Side-chain replacements in a minibinder against Treponema YbeY

The starting design was a 78-residue minibinder that laid two helices across the strands and neighboring loops of Treponema endoribonuclease YbeY.

Target sequence: MADRIAVSLSENAALPSWIENVAPFTQKALGVLGFSGEEISILLCDDAYMAFLNKTYRGIEGATDVLSFENGTSYIDEEGTEWKCAGDIAISLDTLSKNAAAFETDEDSELKRLIVHGLLHLNGYDHGKEHIEEGKAPECDMLVIQEQVLAKLCGEKIIG

Starting binder: REERLRQMRPRIVMYARQAINLARHGVPKLARRVLAFFRRRVLRQFGPDDPELAEIIEAAFAFPRRRLEEIIEEQEQQ

Co-folded model of the target and the binder:
Amino acid sequence: MADRIAVSLSENAALPSWIENVAPFTQKALGVLGFSGEEISILLCDDAYMAFLNKTYRGIEGATDVLSFENGTSYIDEEGTEWKCAGDIAISLDTLSKNAAAFETDEDSELKRLIVHGLLHLNGYDHGKEHIEEGKAPECDMLVIQEQVLAKLCGEKIIG
Amino acid sequence: REERLRQMRPRIVMYARQAINLARHGVPKLARRVLAFFRRRVLRQFGPDDPELAEIIEAAFAFPRRRLEEIIEEQEQQ
């Protein structure tokens, strides 16, 4: 079952040369995580737009590296296939560059981490919050799964 | 219906702006895919049990689709 992934860019953000590589990577990451039939949008943005989102939807001042907006509704298309509208992920390209420099890693590795982090959030994992479904992980289990997935995808490149 | 229209309109505006932005950056295939993706998403979320709302949604996407194609055509002339 193919997932439905749209990647877009906020106004004032510079168009990355690698924007077309984001959806194929995300598709592979969903496969490794065992999630299928998901509809997801990914917005690449600058810090200004991220700060707007962070204030508007979280009540927090300033930009962050990634925000996830879980939807969770489902539908059945005309072919009888069930799809989950998992939600939206926003990633700041400015914070991505700053984080890669600060953590002494490359931007490709950091971007992959942010995407996988967002996918886990859209699928019921959370930092420091109990999910209503039993068996859903506390923060440390999410981070373990995140690193395991990234290790399996280490040969995949988005940037570069 | 009225509550759904209120929620729907800002989303269509936001989605249309994202697709048009991609067209302005000179990536027309991605811009078209993104607009089609969001049109489908809005129709599924707001329109499956309401044919009149589905027609309103289709009409609301017609103008951004025309704008997107105009931008692409202008770029092809340059």
């Amino acid at each position: 079952m193919a997932d439905r992934i749209a990647v877009s860019l906020s106004e004032n953000a510079a168009l990355p040369s690698w924007i077309e590589n984001v959806a194929p990577f995300t598709q592979k990451a969903l496969g490794v995580l065992g999630f299928s039939g998901e509809e997801i949008s990914i917005l690449l943005c600058d810090d200004a737009y991220m700060a707007f989102l962070n204030k508007t939807y979280r009540g927090i001042e300033g930009a962050t590296d990634v925000l996830s907006f879980e939807n969770g509704t489902s539908y059945i298309d005309e072919e009888g296939t069930e799809w989950k509208c998992a939600g939206d992920i926003a990633i700041s390209l400015d914070t991505l560059s700053k984080n890669a420099a600060a953590f002494e890693t490359d931007e490709d590795s950091e971007l992959k981490r942010l995407i996988v982090h967002g996918l886990l959030h859209l699928n019921g994992y959370d930092h420091g919050k109990e999910h209503i479904e039993e068996g859903k992980a506390p923060e440390c289990d999410m981070l373990v799964i995140q690193e395991q997935v990234l290790a399996k995808l280490c040969g995949e490149k988005i940037i570069g | 219906r009225e509550e759904r229209l209120r929620q729907m309109r800002p989303r269509i505006v936001m989605y249309a702006r994202q697709a048009i932005n991609l067209a302005r950056h000179g990536v027309p295939k991605l811009a078209r895919r993104v607009l089609a993706f969001f049109r489908r998403r809005v129709l599924r979320q707001f329109g499956p049990d309401d044919p009149e709302l589905a027609e309103i949604i289709e009409a609301a996407f017609a103008f951004p689709r025309r704008r997107l194609e105009e931008i692409i055509e202008e770029q092809e002339q340059q």

On the binder's first helix, Gln18 and Leu22 met target Ser8, while Arg17 formed a salt bridge with target Glu11. On the second, Phe37 and Phe38 covered the strands around target Ser41, and Arg41 paired with target Asp88. All structures and binding effects here were computed, not measured, and may be mistaken.

1. The first variant put tryptophan in place of His25 and isoleucine in place of Phe37, and the prediction was a large setback. His25 had rested on target Leu15, and Phe37 had spanned target Arg4, Ala6, Glu39, Ile40 and Ser41. No reliable pose emerged, and neither replacement could be blamed alone.

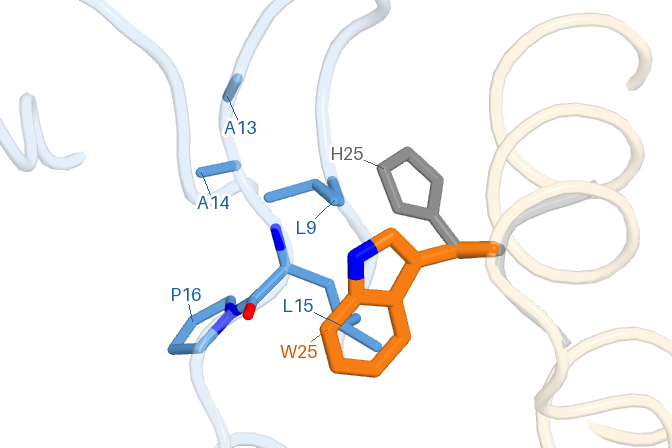
Tryptophan (orange) in place of His25 (gray), overlaid on the earlier pose near target Ala13, Ala14 and Leu15 (blue). Each close-up shows one of several predicted models, with close polar atoms joined by dashes; the text goes by what most predictions agree on, which may be fewer bonds.

2. With alanine in place of Asn21, the modelled complex was tighter, making this the current lead. Hydrogen bonds to the backbone of target Leu9 and Ser10 disappeared, but binder Leu22 reached target Leu9, and binder His25 engaged target Ala13 and Ala14. Small, helix-friendly alanine may have let its neighbors settle closer.

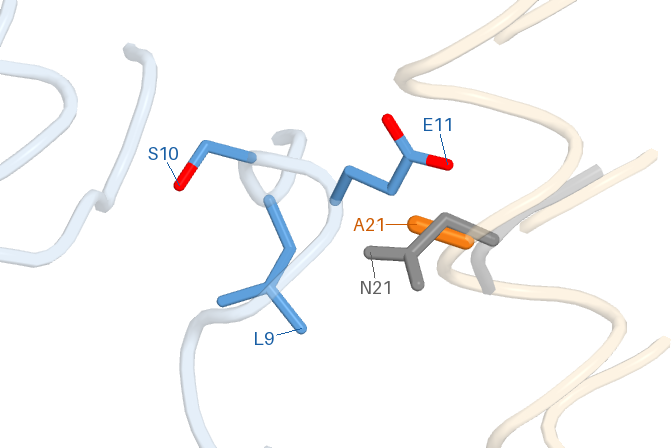
Alanine in place of Asn21, beside target Leu9, Ser10 and Glu11.

3. Relative to the current lead, phenylalanine in place of Pro10 was predicted to favor binding, and it was kept. Proline had made no lasting contact, whereas the ring grazed target Phe52 and Tyr57. Binder Tyr15 also gained a hydrogen bond to target Asp88. Removing proline may additionally have steadied the first helix.

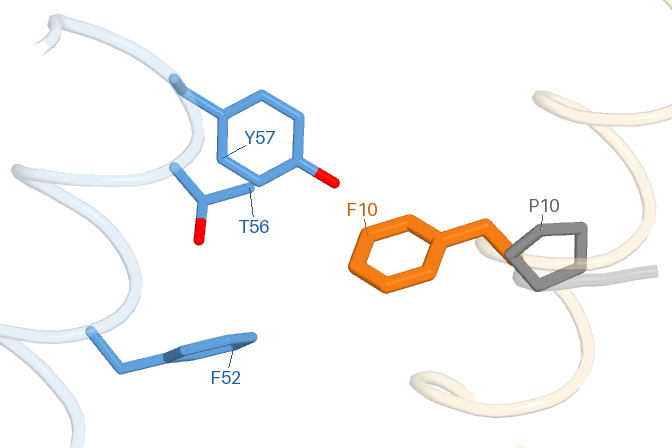
Phenylalanine in place of Pro10, near target Phe52, Thr56 and Tyr57.

4. The variant with histidine in place of Leu22 had sharply lower computed affinity. Leucine had sat against target Ser8 and Leu9, and the new complex could not be placed reliably. A polar ring probably fitted that spot poorly.

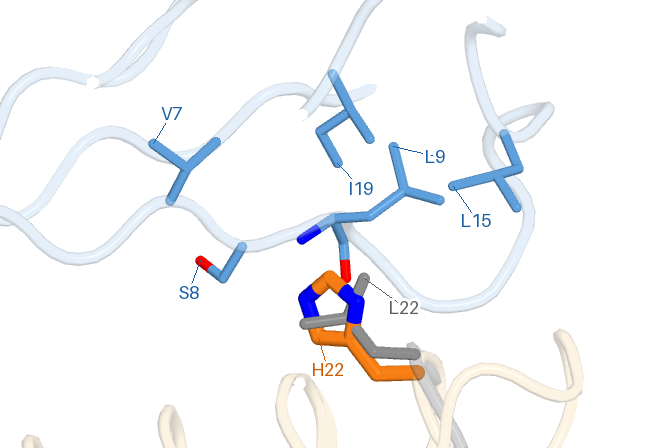
Histidine in place of Leu22, near target Ser8, Leu9 and Ile19.

5. Leucine in place of Met14, together with asparagine in place of His25, was a predicted improvement, and both were carried forward. Methionine had only brushed target Tyr49, Phe52, Leu53 and Tyr57, while leucine packed against Phe52, a natural hydrophobic partner. Asn25 kept only the contact with target Leu15. This variant alone could not divide the credit.

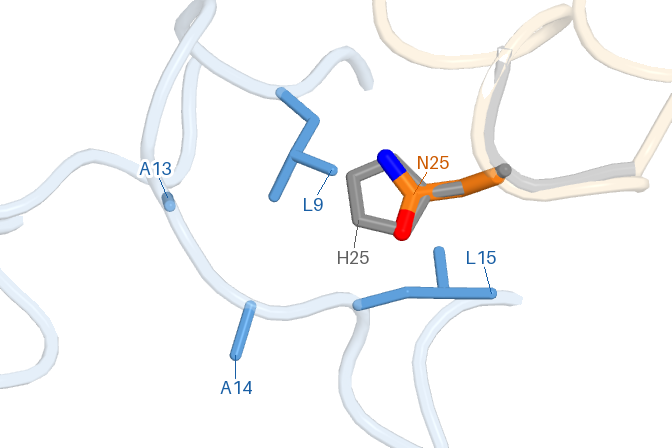
Asparagine in place of His25, near target Leu9, Ala13 and Leu15.

6. When glutamine was introduced in place of Leu14, the modelled complex was much weaker. A hydrogen bond to target Tyr49 replaced the packing against target Phe52, and binder Tyr15 and Arg41 lost hydrogen bonds to target Asp88 and Gly87, respectively. This aromatic patch apparently preferred a nonpolar partner.

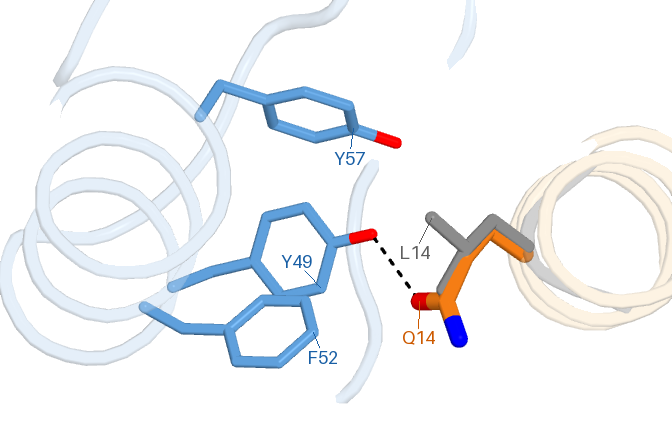
Glutamine in place of Leu14, with target Tyr49, Phe52 and Tyr57.

7. Against the current lead, histidine in place of Asn25 left predicted binding about the same, so asparagine stayed. Histidine added contacts with target Leu9 and Ala14 and a backbone hydrogen bond to target Ala13, without evident benefit. That pointed to Leu14 as the source of the gain in variant 5.

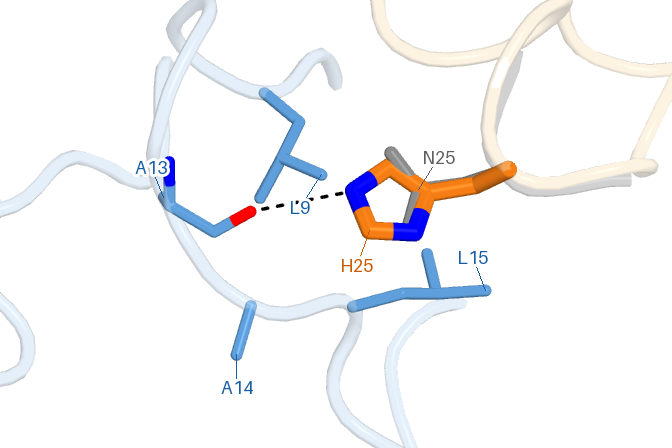
Histidine in place of Asn25, beside target Leu9, Ala13, Ala14 and Leu15.

8. For histidine in place of Phe38, expected affinity fell steeply. Phenylalanine had covered target Ser8 and Ser41, but histidine scarcely reached Ser41, and binder Tyr15 lost its bond to target Asp88. The smaller, more polar ring probably left the strands poorly covered.

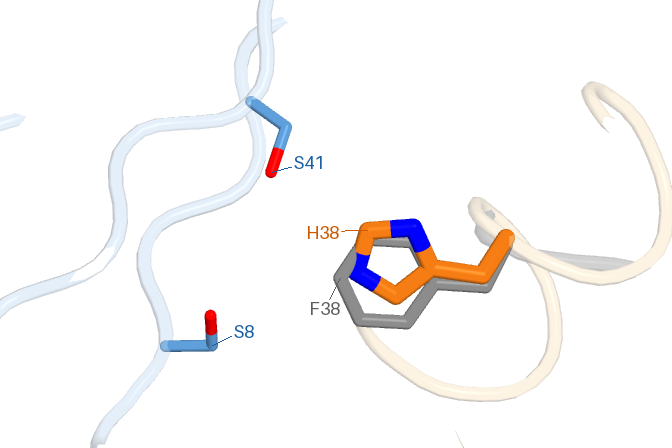
Histidine in place of Phe38, with target Ser8 and Ser41.

9. Arginine in place of Leu5 was computed to be a neutral change and was not kept. Neither side chain held a contact with the target, which likely explained the tolerance for added charge.

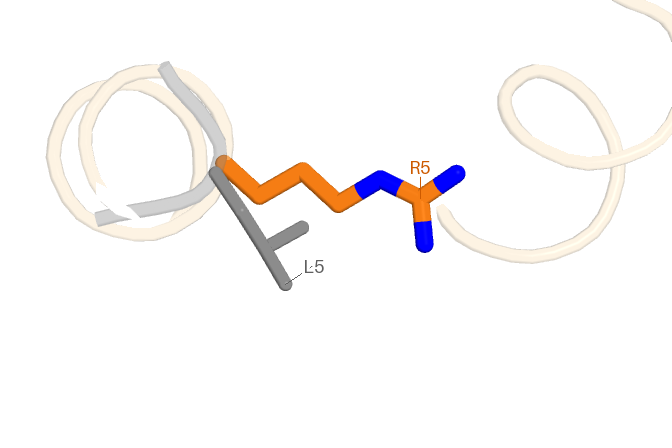
Arginine in place of Leu5, with no target residue close enough to draw.

10. With histidine in place of Asn25 and alanine in place of Val34, the modelled complex was about as tight, and the current lead stood. Histidine regained its contacts around target Ala13, and alanine, like valine, only skimmed target Ala6 and Val7. The salt bridge from binder Arg33 to target Glu20 vanished with no net penalty.

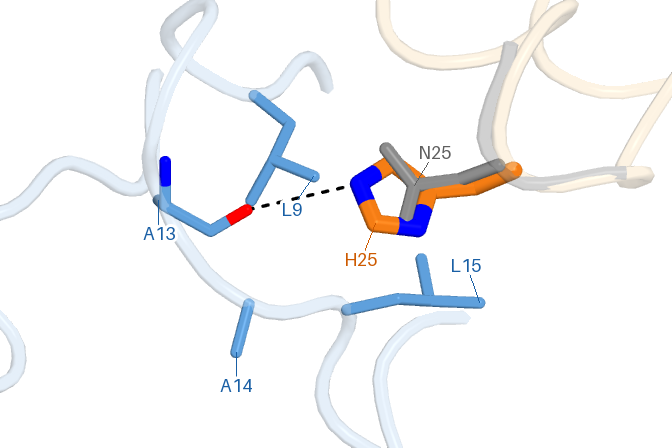
Histidine in place of Asn25, near target Ala13, Ala14 and Leu15.

11. Relative to the current lead, proline in place of Phe10 and asparagine in place of Ala21 were predicted to disfavor binding strongly. Asparagine again bonded to the backbone of target Leu9, but position 10 lost its contact with target Thr56. Binder Leu14, Tyr15 and Leu22 also lost contacts, suggesting that the double reversion unsettled much of the first helix.

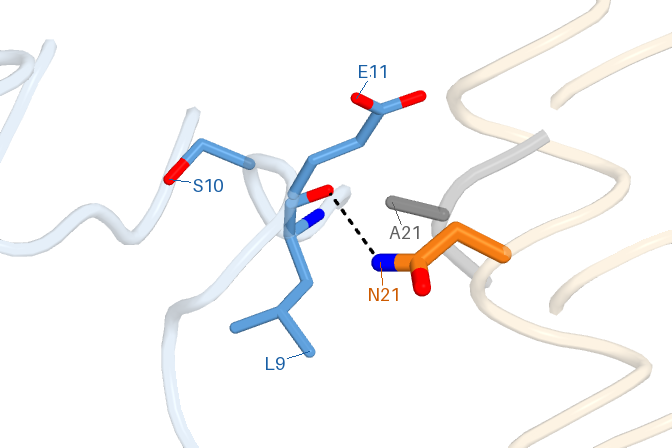
Asparagine in place of Ala21, beside target Leu9, Ser10 and Glu11.

12. The variant carrying methionine in place of Phe38 had far lower predicted affinity. Packing against target Ser8 and Ser41 dwindled to a light touch on Ser41, and binder Tyr15 again released target Asp88. Hydrophobicity alone seemed insufficient without phenylalanine's broad ring.

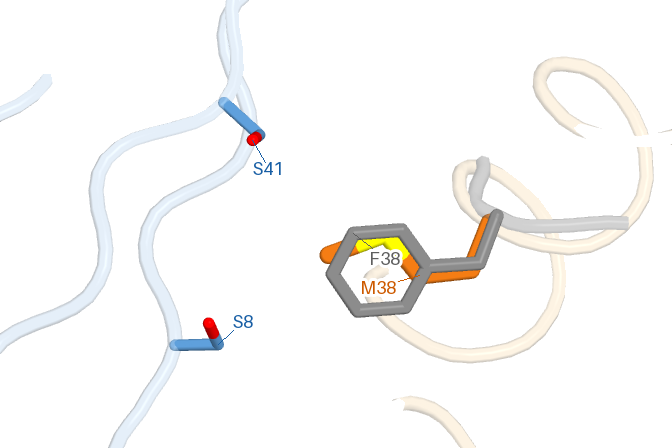
Methionine in place of Phe38, with target Ser8 and Ser41.

13. Serine in place of Gln18, paired with lysine in place of Phe38, was a major computed setback. Both original residues had contacted target Ser8, and the variant had no dependable pose. Earlier losses at position 38 made lysine the likelier cause, though it was not tested alone.

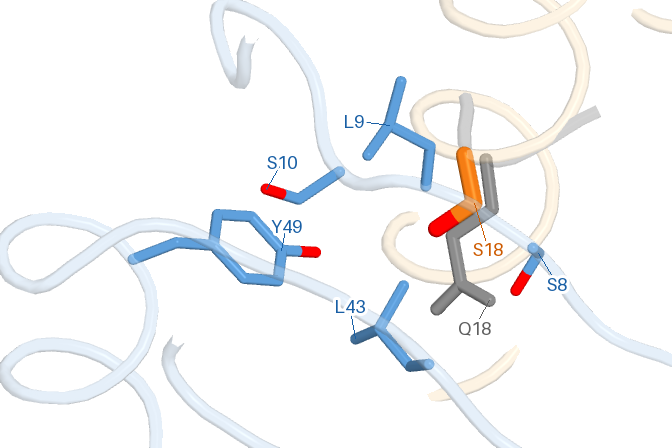
Serine in place of Gln18, near target Ser8, Leu43 and Tyr49.

14. When lysine went in place of Phe37, the predicted complex was far weaker. No trustworthy pose remained to inspect. A flexible, charged chain presumably could not reproduce the ring's packing across target Ala6, Ile40 and Ser41, even with target Glu39 nearby.

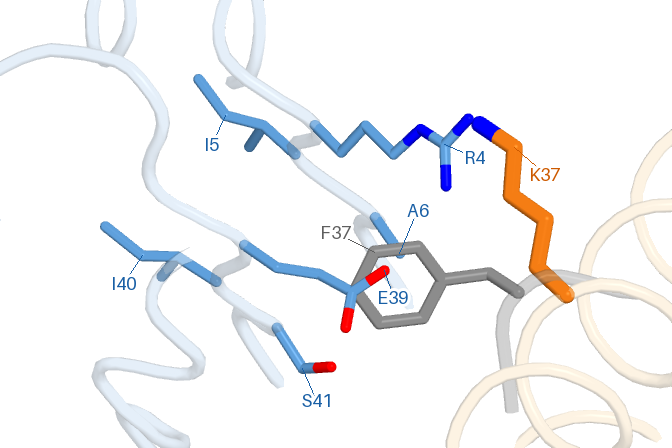
Lysine in place of Phe37, near target Arg4, Ala6, Glu39 and Ser41.

15. Compared with the current lead, phenylalanine in place of Leu22 was expected to hinder binding severely. The ring added contacts with target Val7, Leu15 and Ile19, but binder Leu30, Arg33 and Phe37 lost target Ile19, Glu20 and Ile40, respectively. Its bulk may have pushed the second helix away.

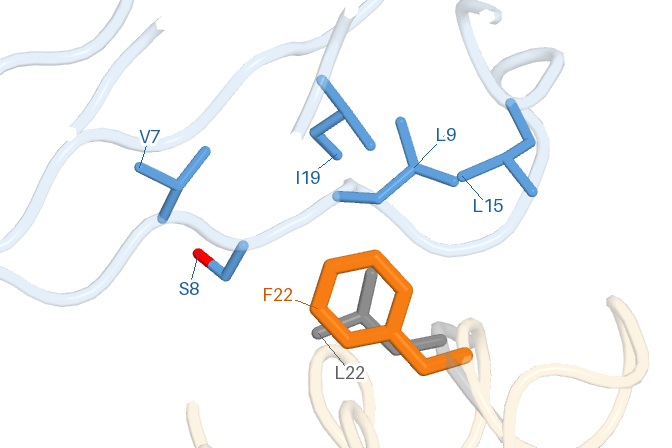
Phenylalanine in place of Leu22, among target Val7, Leu9, Leu15 and Ile19.

16. For glutamine in place of Leu22 plus methionine in place of Phe37, computed affinity dropped sharply. The original side chains had both packed against the target's strands, and no convincing pose remained without them. Their separate effects were unresolved.

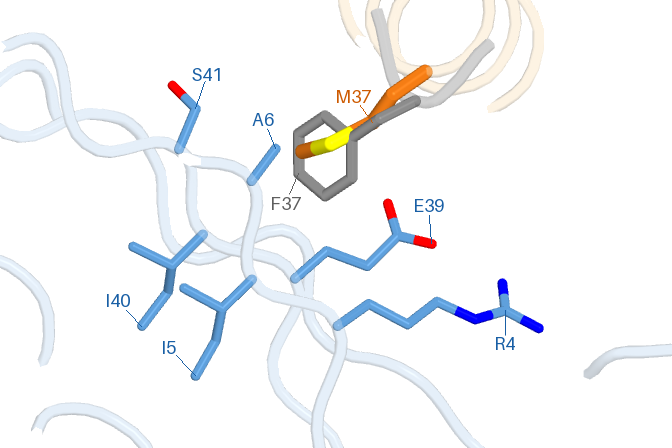
Methionine in place of Phe37, near target Arg4, Ala6 and Ile40.

17. Serine in place of Gln18, combined with alanine in place of Val34, was a predicted improvement and became the current lead. Serine kept the hydrogen bond to target Ser8 while shedding glutamine's packing against it and target Leu43. Position 34 remained a glancing contact, and target Glu20 traded its salt bridge with binder Arg33 for packing with binder Leu30. Smaller side chains may have eased the fit, but neither was tested alone.

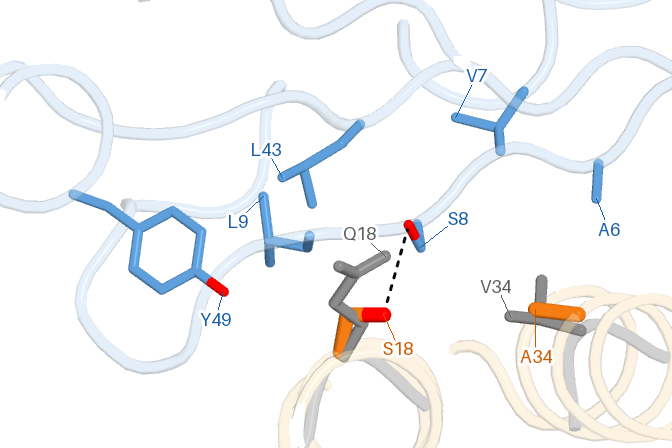
Serine in place of Gln18 and alanine in place of Val34, near target Ala6, Val7, Ser8 and Leu43.

18. With leucine in place of Arg33, modelled binding was essentially no different, and arginine stayed. Both merely grazed target Ile5. With the salt bridge to target Glu20 already gone, there was probably little to lose.

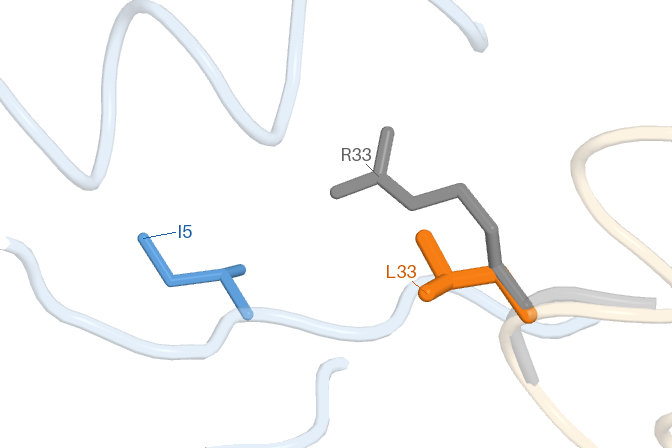
Leucine in place of Arg33, beside target Ile5.

19. Relative to the current lead, methionine in place of Phe37 was predicted to disfavor binding and was dropped. It retained most of the ring's contacts but lost target Arg4, while binder Leu30 lost target Glu20. Binder Phe10 gained target Thr56, yet methionine seemed only a partial substitute for the flat ring.

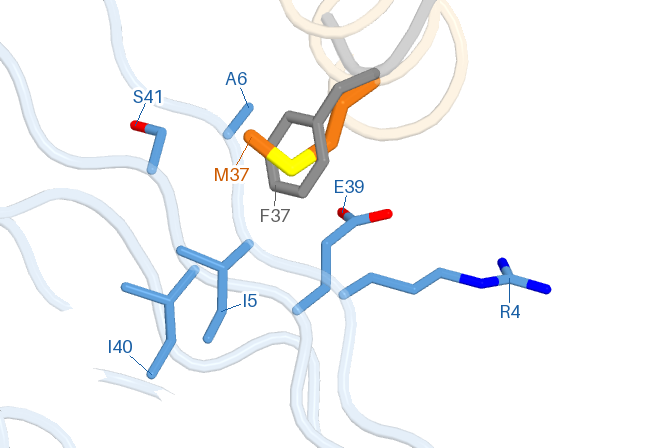
Methionine in place of Phe37, with target Arg4, Ala6, Glu39, Ile40 and Ser41.

The best design overall was variant 17, predicted to bind far better than the start, with a confidently modelled interface. It carried the new residues Phe10, Leu14, Ser18, Ala21, Asn25 and Ala34.

Final binder: REERLRQMRFRIVLYARSAIALARNGVPKLARRALAFFRRRVLRQFGPDDPELAEIIEAAFAFPRRRLEEIIEEQEQQ

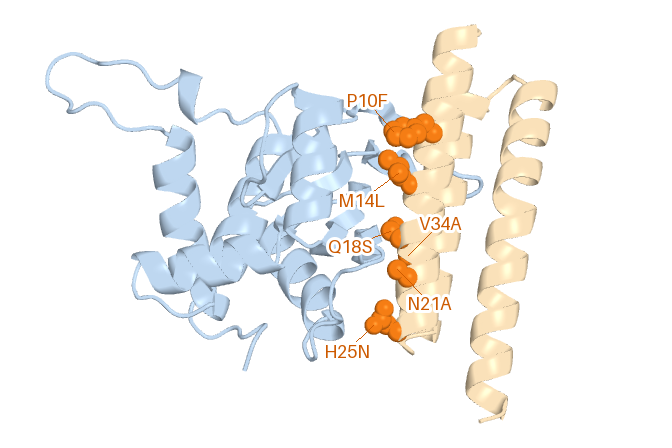
The final complex, with the target pale blue, the binder pale orange and side chains changed from the start as orange spheres.

Against this target, the predictions favored closely fitted hydrophobic side chains: phenylalanines at binder positions 37 and 38 over the strands, Leu22 against target Ser8 and Leu9, and Phe10 and Leu14 against target Phe52. They also favored small residues alongside these, namely Ala21 and the pairing of Ser18 with Ala34. Binder Tyr15 and Arg41 supplied polar contacts to target Asp88, and loss of the tyrosine's bond accompanied several large setbacks, although neither residue was itself replaced. Binder positions 5 and 33 tolerated the alternatives tried, and position 25 accepted histidine or asparagine.

The predictions argued against proline at binder position 10, glutamine at 14, a polar or bulky ring at 22, and giving up the phenylalanine at 37 or 38. Extra contacts at one position were a poor bargain when the rest of the interface loosened.